# Shaping a minibinder against HrtA

The target is the putative hemin import ATP-binding protein HrtA from Actinomycetota. Its site mixes greasy side chains with charged ones, so a binder must cover hydrophobic surface without stranding polar groups. The starting design is a helical minibinder of 64 residues.

Target sequence: MPALQLRNVRKTYQSGDSEIVALDHANLEVPDDEILALIGPSGSGKTTLLSIAGGLLSPSEGNVVVGGHDITEYSAKDLTRFRREEVGFVFQTVNLVPFLTARENIMVAAELAGRGSEKAARARADQLLEELGLARRADNLPAQLSGGERQRVAIGRALMNEPKLILVDEPTSALDTKLGNQVMELIVGEVKSRKTAAIIVTHDTRMVHYADRTVSITDGVLAA

Starting binder: MDIVDKYIEYFRKRYPDDPGYKSLEKLLEQLKENQKGMTEEEVKETADQIIWIFDGIQVEEKLR

Computed backbone of the complex, before any changes:
């Protein structure tokens, strides 16, 4: 069972008297343990595809299957739980909760999902911080962290609930090359060590080599 | 009514039975306790981030 399957996904928006086609019958499979790079120009449909794959946006036509579950017709409440439990989102901008420590910023993903004991959440957050090279920063507030350290905490938060699918949107566009590479290496390492799947959306060709496969999108149409 | 109280009221009405709602309310109340020294915009940005972790409502705006 692939981690993600898009089956003839179409997404349209009404703009005045006309219809804008953001995705035109997209078909895509991402197996477990695969990192897929989705590339294309601005306005090509990358963000729409990522939003549909993550349950943030419903398709106009077609089906979305994540982790073996067809989420296409999930209620709003079921999609909220799906997103918290099954999807890790990593975005180009990082906003940590400033009155929470690094550890607490990661743990909060589990708390807001209504999951587990505080003891289990702390243990996993500490494990993630160790893997991200931040064990000594666990009790620091975001104001005490560098931009790169804050980004790594945000990655830990995205991984906290053990998602089956990791969706990464332009994770390095605001970062210098060295920090961007470090972020990508961390994402790749976590994906491969946990045998999850990821889609990395970028127009930054420097980042494409981290992916196992590249798919392009132009005017809402996917091309291998 | 400040922005944090508006968010608490919104989610109380729509998600009272969600298993994470009590934690959401508690965290938003904690923001209210810690807002001294924050600008109004910083308070809103923090509240928006907390809500995003809970529900993902703002992700569409940031993904465009």
């Amino acid at each position: 069972m692939p981690a993600l399957q898009l089956r003839n996904v179409r997404k349209t928006y009404q703009s005045g008297d006309s219809e804008i086609v953001a995705l035109d019958h997209a078909n895509l499979e991402v197996p477990d343990d695969e990192i897929l790079a989705l590339i294309g120009p601005s306005g090509s449909g990358k963000t729409t595809l990522l939003s549909i794959a993550g349950g943030l946006l419903s398709p106009s036509e077609g089906n979305v299957v994540v982790g073996g579950h067809d989420i296409t017709e999930y209620s709003a409440k079921d999609l909220t739980r799906f997103r918290r439990e099954e999807v890790g989102f990593v975005f180009q901008t990082v906003n940590l909760v400033p009155f929470l420590t690094a550890r607490e910023n990661i743990m909060v993903a589990a708390e807001l999902a209504g999951r587990g004991s505080e003891k289990a959440a702390r243990a996993r957050a500490d494990q993630l911080l160790e893997e991200l090279g931040l064990a000594r920063r666990a009790d620091n507030l975001p104001a005490q962290l560098s931009g790169g350290e804050r980004q790594r905490v945000a990655i830990g938060r995205a991984l906290m609930n053990e998602p089956k699918l990791i969706l990464v949107d332009e994770p390095t566009s605001a970062l210098d090359t060295k920090l961007g590479n470090q972020v990508m290496e961390l994402i790749v390492g976590e994906v491969k060590s946990r045998k999850t799947a990821a889609i990395i959306v970028t127009h930054d060709t420097r980042m494409v080599h981290y992916a196992d496969r590249t798919v392009s999108i132009t005017d809402g149409v996917l091309a291998a | 009514m400040d922005i944090v109280d508006k968010y608490i009221e919104y989610f109380r009405k729509r998600y009272p039975d969600d298993p994470g709602y009590k934690s959401l309310e508690k965290l938003l109340e904690q923001l209210k306790e810690n807002q001294k020294g924050m600008t109004e915009e910083e308070v809103k940005e923090t509240a928006d981030q907390i809500i995003w972790i809970f529900d993902g409502i703002q992700v569409e705006e940031k993904l465009r």

Every structure and binding outcome here is computed, not measured. Each step modifies the incumbent, the best design so far, and is compared with it. Residues belong to the binder unless marked as the target's.

## Step 1: alanine in place of Leu27, phenylalanine of Met38, isoleucine of Val59, glutamine of Arg64

Q: Leu27 rests against target Phe99, Leu100 and Leu112, Met38 grazes target Pro98, and the others make no lasting contact. What happens to predicted binding?

A: It likely drops sharply, and no reliable pose emerges. Alanine may leave a hydrophobic gap, though the four substitutions cannot be separated.

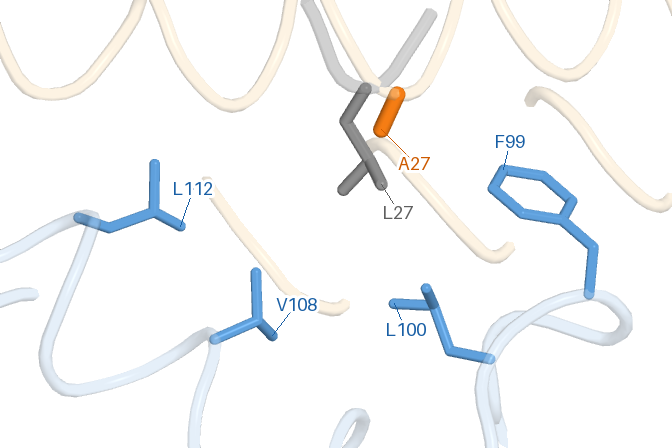
Alanine in place of Leu27 near target Phe99, Leu100 and Leu112, with the old side chain gray, the new orange and target residues blue. In every panel, a dashed line is a polar contact in that particular model; the discussion ignores those that don't recur across predictions.

## Step 2: tryptophan in place of Glu60

Q: Glu60, in a loop, has no lasting target contact. Does this substitution compromise predicted binding?

A: Yes, it does. Trp60 also finds no partner, while Phe54 gains a backbone hydrogen bond to target Arg84. The contacts do not explain the decline.

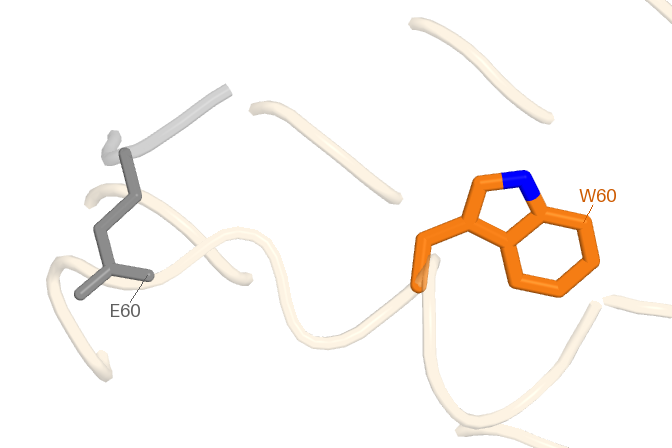
Tryptophan in place of Glu60, with the old binder overlaid on the new pose and no target residue close enough to draw.

## Step 3: lysine in place of Pro19, asparagine of Gly20, isoleucine of Leu31, alanine of Glu60

Q: Pro19 and Gly20 skim target Arg84, Ala113 and Gly114, Leu31 meets target Phe99, and Glu60 is free. Would these substitutions help or hurt?

A: Hurt badly, by prediction, leaving the pose uncertain. Replacing proline and glycine may distort the entry into helix 2.

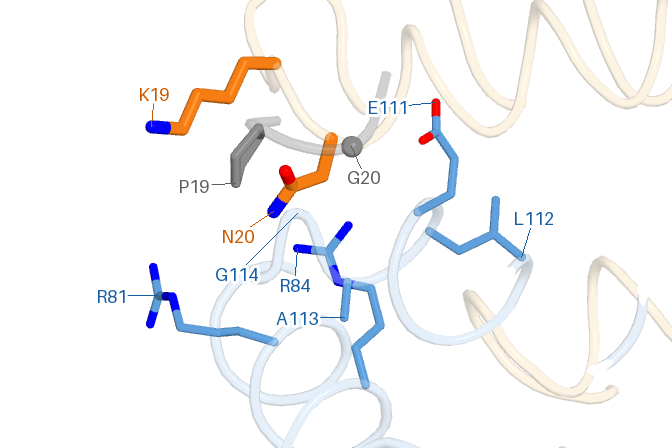
Lysine in place of Pro19 and asparagine in place of Gly20, near target Arg84, Ala113 and Gly114.

## Step 4: isoleucine in place of Asp18 and Gln30, phenylalanine of Ile50

Q: Asp18 forms a salt bridge with target Arg84, while Gln30 and Ile50 touch target Phe99 and Val97 respectively. How is affinity affected?

A: Predicted affinity decreases steeply, with no dependable pose. Isoleucine cannot pair with arginine, and phenylalanine may crowd position 50.

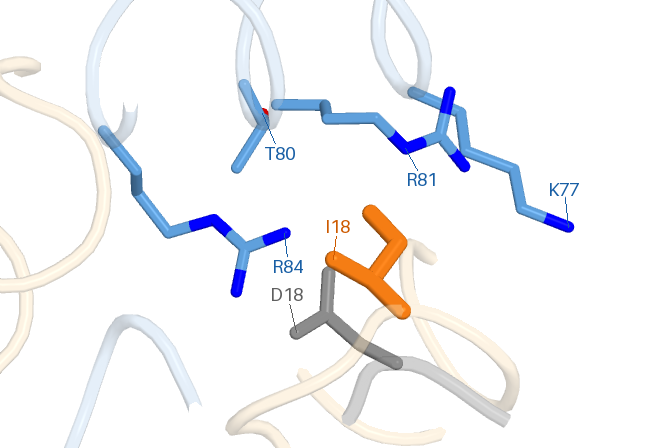
Isoleucine in place of Asp18, near target Arg81 and Arg84.

## Step 5: asparagine in place of Ser23, tyrosine of Gln30, Phe54 and Gly56

Q: Ser23 hydrogen-bonds to the backbone of target Glu111. Gln30 meets target Phe99, Phe54 meets target Leu112, and Gly56 brushes target Leu56 and Arg83. Is this variant an improvement?

A: No, a large predicted regression, without a trustworthy pose. Three tyrosines may be more than the interface can accommodate.

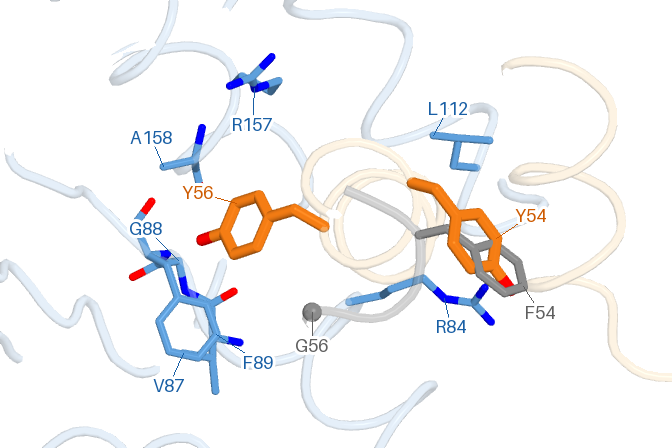
Tyrosine in place of Phe54 and Gly56, overlaid on the earlier pose near target Arg84, Phe89 and Leu112.

## Step 6: arginine in place of Gln30

Q: Gln30, on helix 2, lies against target Phe99. What happens to predicted binding?

A: It likely goes up, and this variant becomes the incumbent. Arg30 keeps that contact, while Ser23 loses its packing against target Leu112. Arginine's long chain and positive charge plausibly suit the aromatic ring.

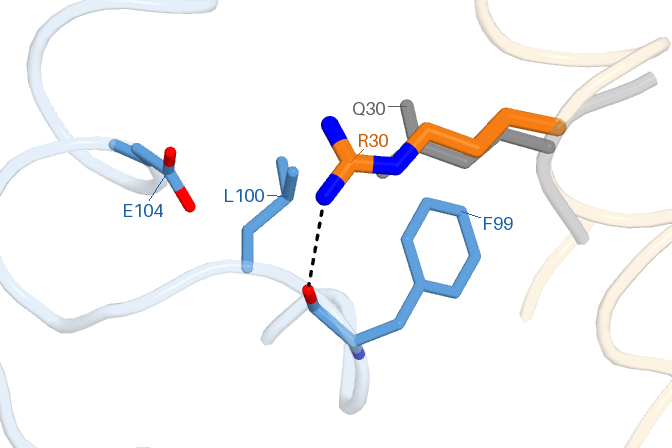
Arginine in place of Gln30, near target Phe99, Leu100 and Glu104.

## Step 7: glutamate in place of Gln49, threonine of Ile57

Q: Gln49, on helix 3, hydrogen-bonds to the backbone of target Asn95, and Ile57 grazes target Arg83. Does this pair compromise predicted binding?

A: No, it improves it, and both carry forward. Glu49 trades the hydrogen bond for a salt bridge with target Arg157, the likeliest source of the gain. Thr57 still only grazes, and Arg14 gains a backbone hydrogen bond to target Lys77.

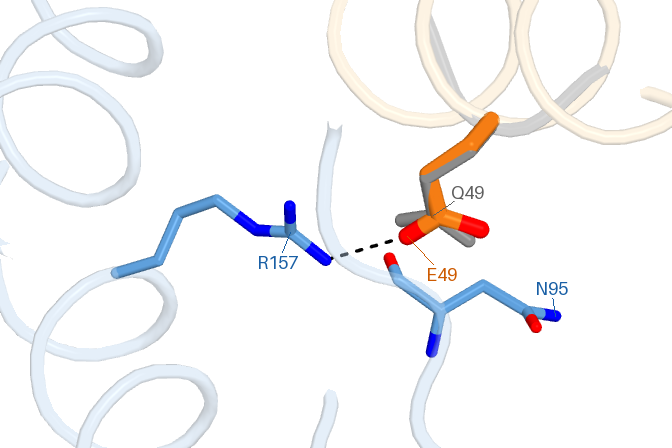
Glutamate in place of Gln49, near target Asn95 and Arg157.

## Step 8: histidine in place of Arg30, phenylalanine of Trp52

Q: Arg30 touches target Phe99 and now hydrogen-bonds to its backbone. Trp52 covers target Leu56, Phe89 and Phe91. Would this pair help or hurt?

A: Hurt greatly, the prediction says. His30 lacks the hydrogen bond, Phe52 misses target Leu56, and Asn34 loses target Phe99. A looser hold on that ring may be responsible.

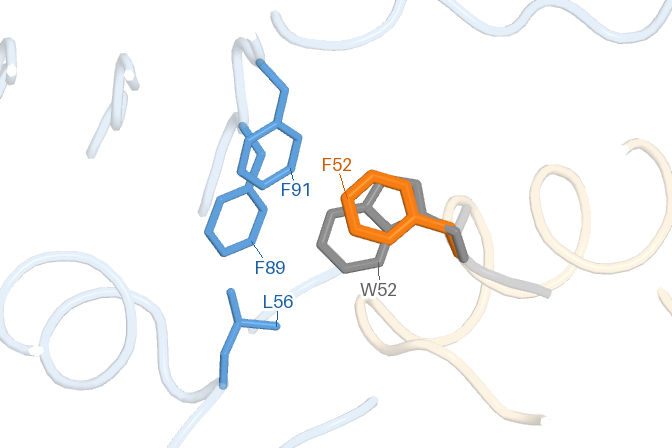
Phenylalanine in place of Trp52, near target Leu56, Phe89 and Phe91.

## Step 9: tyrosine in place of Gly20, serine of Leu27, glutamate of Ile50, leucine of Phe54

Q: Gly20, Leu27, Ile50 and Phe54 all border target Leu112, with Leu27 and Phe54 in firm contact. How is affinity affected?

A: Predicted affinity plunges, and no credible pose remains. Serine and glutamate probably suit this greasy patch poorly.

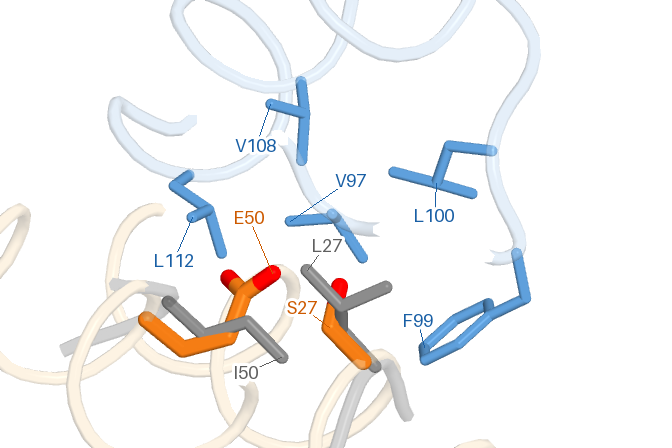
Serine in place of Leu27 and glutamate in place of Ile50, overlaid on the earlier pose near target Val97, Phe99 and Leu112.

## Step 10: threonine in place of Gly20, valine of Arg30, methionine of Asn34, aspartate of Glu49

Q: Gly20 skims target Glu111 through Gly114, Arg30 and Asn34 touch target Phe99, and Glu49 pairs with target Arg157. Is this variant an improvement?

A: No, a severe predicted regression, with the pose unresolved. Valine cannot supply arginine's hydrogen bond, aspartate may fall short, and position 20 may lack room.

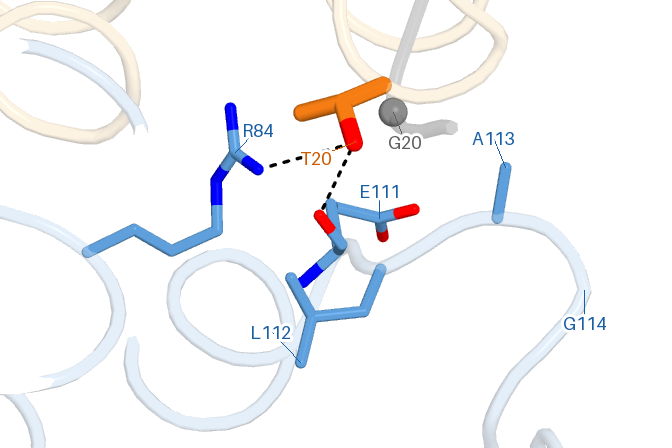
Threonine in place of Gly20, near target Arg84, Glu111 and Leu112.

## Step 11: serine in place of Pro16 and Asp55, alanine of Ser23, isoleucine of Leu63

Q: Ser23 hydrogen-bonds to target Glu111. Asp55 hydrogen-bonds to target Thr80 and forms a salt bridge with target Arg83. The others lack lasting contacts. What happens to predicted binding?

A: It likely goes up, and all four carry forward. Those side-chain bonds vanish, but Ala23 still touches target Glu111 and Leu112, and Ser55 keeps a backbone hydrogen bond to target Arg83. Asp17 gains a salt bridge with target Lys77, which may compensate.

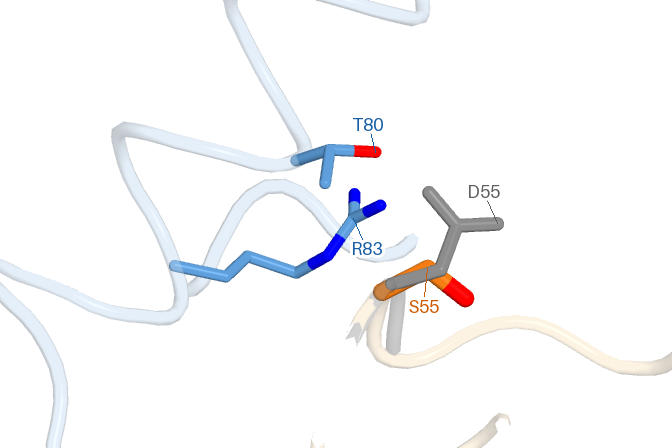
Serine in place of Asp55, near target Thr80 and Arg83.

## Step 12: glycine in place of Ser16, serine of Ala23, glutamate of Arg30, tryptophan of Phe54

Q: Ser16 is free, Ala23 touches target Glu111 and Leu112, and Arg30 meets target Phe99. Phe54 contacts target Thr80, Arg84 and Leu112. Do these substitutions compromise predicted binding?

A: Yes, heavily. Ser23 regains its hydrogen bond, but Trp54 loses a backbone bond to target Arg84. Leu24 leaves target Leu112, and Leu27 shifts from target Leu100 to Val108. Added bulk at 54 or reversed charge at 30 could be responsible.

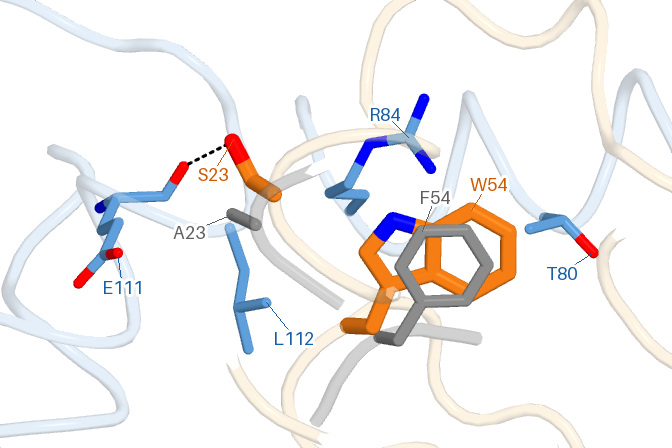
Tryptophan in place of Phe54 and serine in place of Ala23, near target Thr80, Arg84, Glu111 and Leu112.

## Step 13: glutamine in place of Asn34, isoleucine of Trp52, serine of Gln58

Q: Asn34 touches target Phe99, Trp52 covers target Leu56, Phe89 and Phe91, and Gln58 is free. Would these substitutions help or hurt?

A: Help, by prediction, giving a new incumbent. Gln34 keeps its contact, Ile52 makes no lasting one, and Leu27 loses target Leu100. However, Glu49 gains a hydrogen bond to target Thr93, while Phe54 and Thr57 settle against target Arg84 and Arg83 respectively. Helix 3 may seat better.

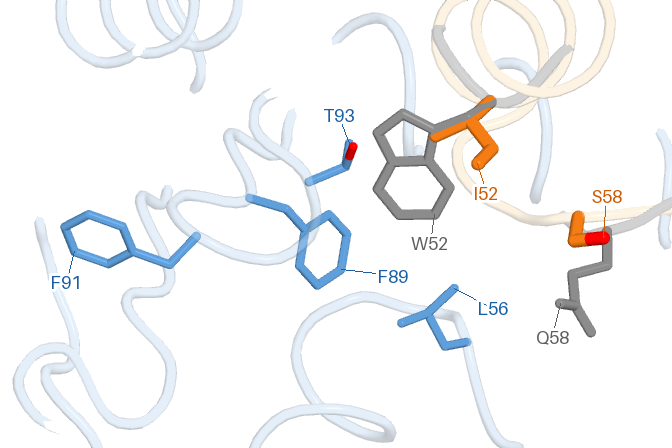
Isoleucine in place of Trp52 and serine in place of Gln58, near target Leu56, Phe89, Phe91 and Thr93.

## Step 14: valine in place of Leu27 and Ile53, glutamine of Glu49

Q: Leu27 meets target Phe99, Glu49 bonds with target Thr93 and Arg157, and Ile53 contacts target Val108, Ala109, Leu112 and Arg157. How is affinity affected?

A: Predicted affinity decreases. Val27 hardly reaches the target, Val53 loses target Val108, and Gln49 exchanges both bonds for one to the backbone of target Asn95. Although Ile50 gains target Val97, the lost reach and charge probably matter more.

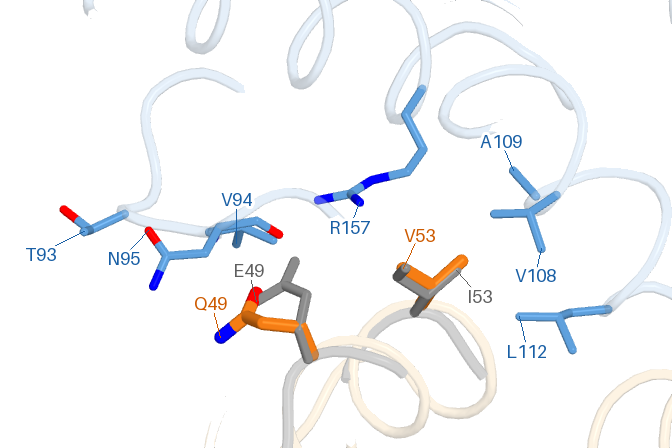
Valine in place of Ile53 and glutamine in place of Glu49, near target Asn95, Val108 and Arg157.

## Step 15: glutamine in place of Arg14, alanine of Leu24, methionine of Leu31 and Ile52

Q: Arg14 grazes target Lys77, Leu24 meets target Leu112, Leu31 meets target Phe99, and Ile52 is free. Is this variant an improvement?

A: No, a large predicted regression. Met31 keeps its contact and Leu27 regains target Leu100, but Ala24 scarcely reaches target Leu112. Tyr15 loses target Lys77 and its hydrogen bond to target Thr80, and Glu49 loses target Thr93. Shrinking Leu24 may loosen the wider fit.

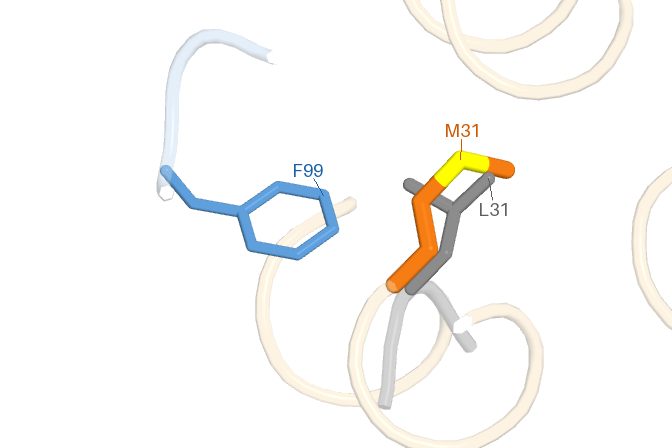
Methionine in place of Leu31, near target Phe99.

## What this target wants

The best design comes from step 13 and also carries the substitutions from steps 6, 7 and 11. It is predicted to bind far better than the start, with a confidently modelled interface.

Final binder: MDIVDKYIEYFRKRYSDDPGYKALEKLLERLKEQQKGMTEEEVKETADEIIIIFSGTSVEEKIR

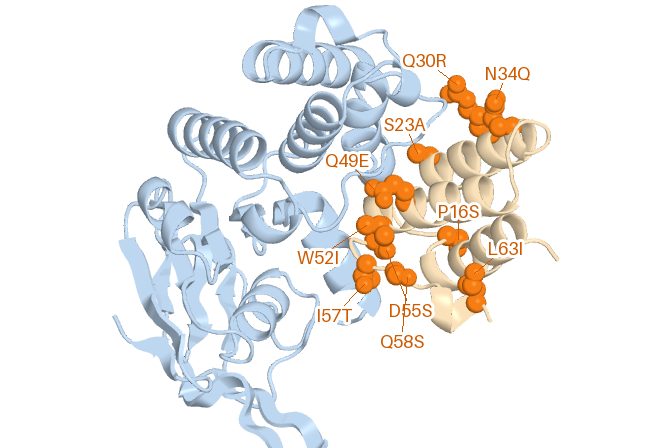
The final complex, with the target pale blue, the binder pale orange and side chains that differ from the start as orange spheres.

The predictions favor a well-filled hydrophobic center: Leu24, Ile53 and Phe54 against target Leu112, and Leu27 and Leu31 against target Phe99. Arginine at 30 suits that ring and its backbone. Around this center, they favor acids facing the target's basic residues, with Glu49 at Arg157, Asp18 at Arg84 and Asp17 at Lys77, along with Tyr15 hydrogen-bonding to target Thr80. Small side chains serve at 23 and 55, and an aromatic at 52 is dispensable.

They disfavor shortening the central hydrophobic side chains or making them polar, replacing Gly20, Arg30 or Phe54, neutralizing Glu49, and putting tryptophan at 60. Only the Arg30 gain and the Trp60 loss come from isolated substitutions, so the other preferences are inferences from grouped changes and modelled contacts.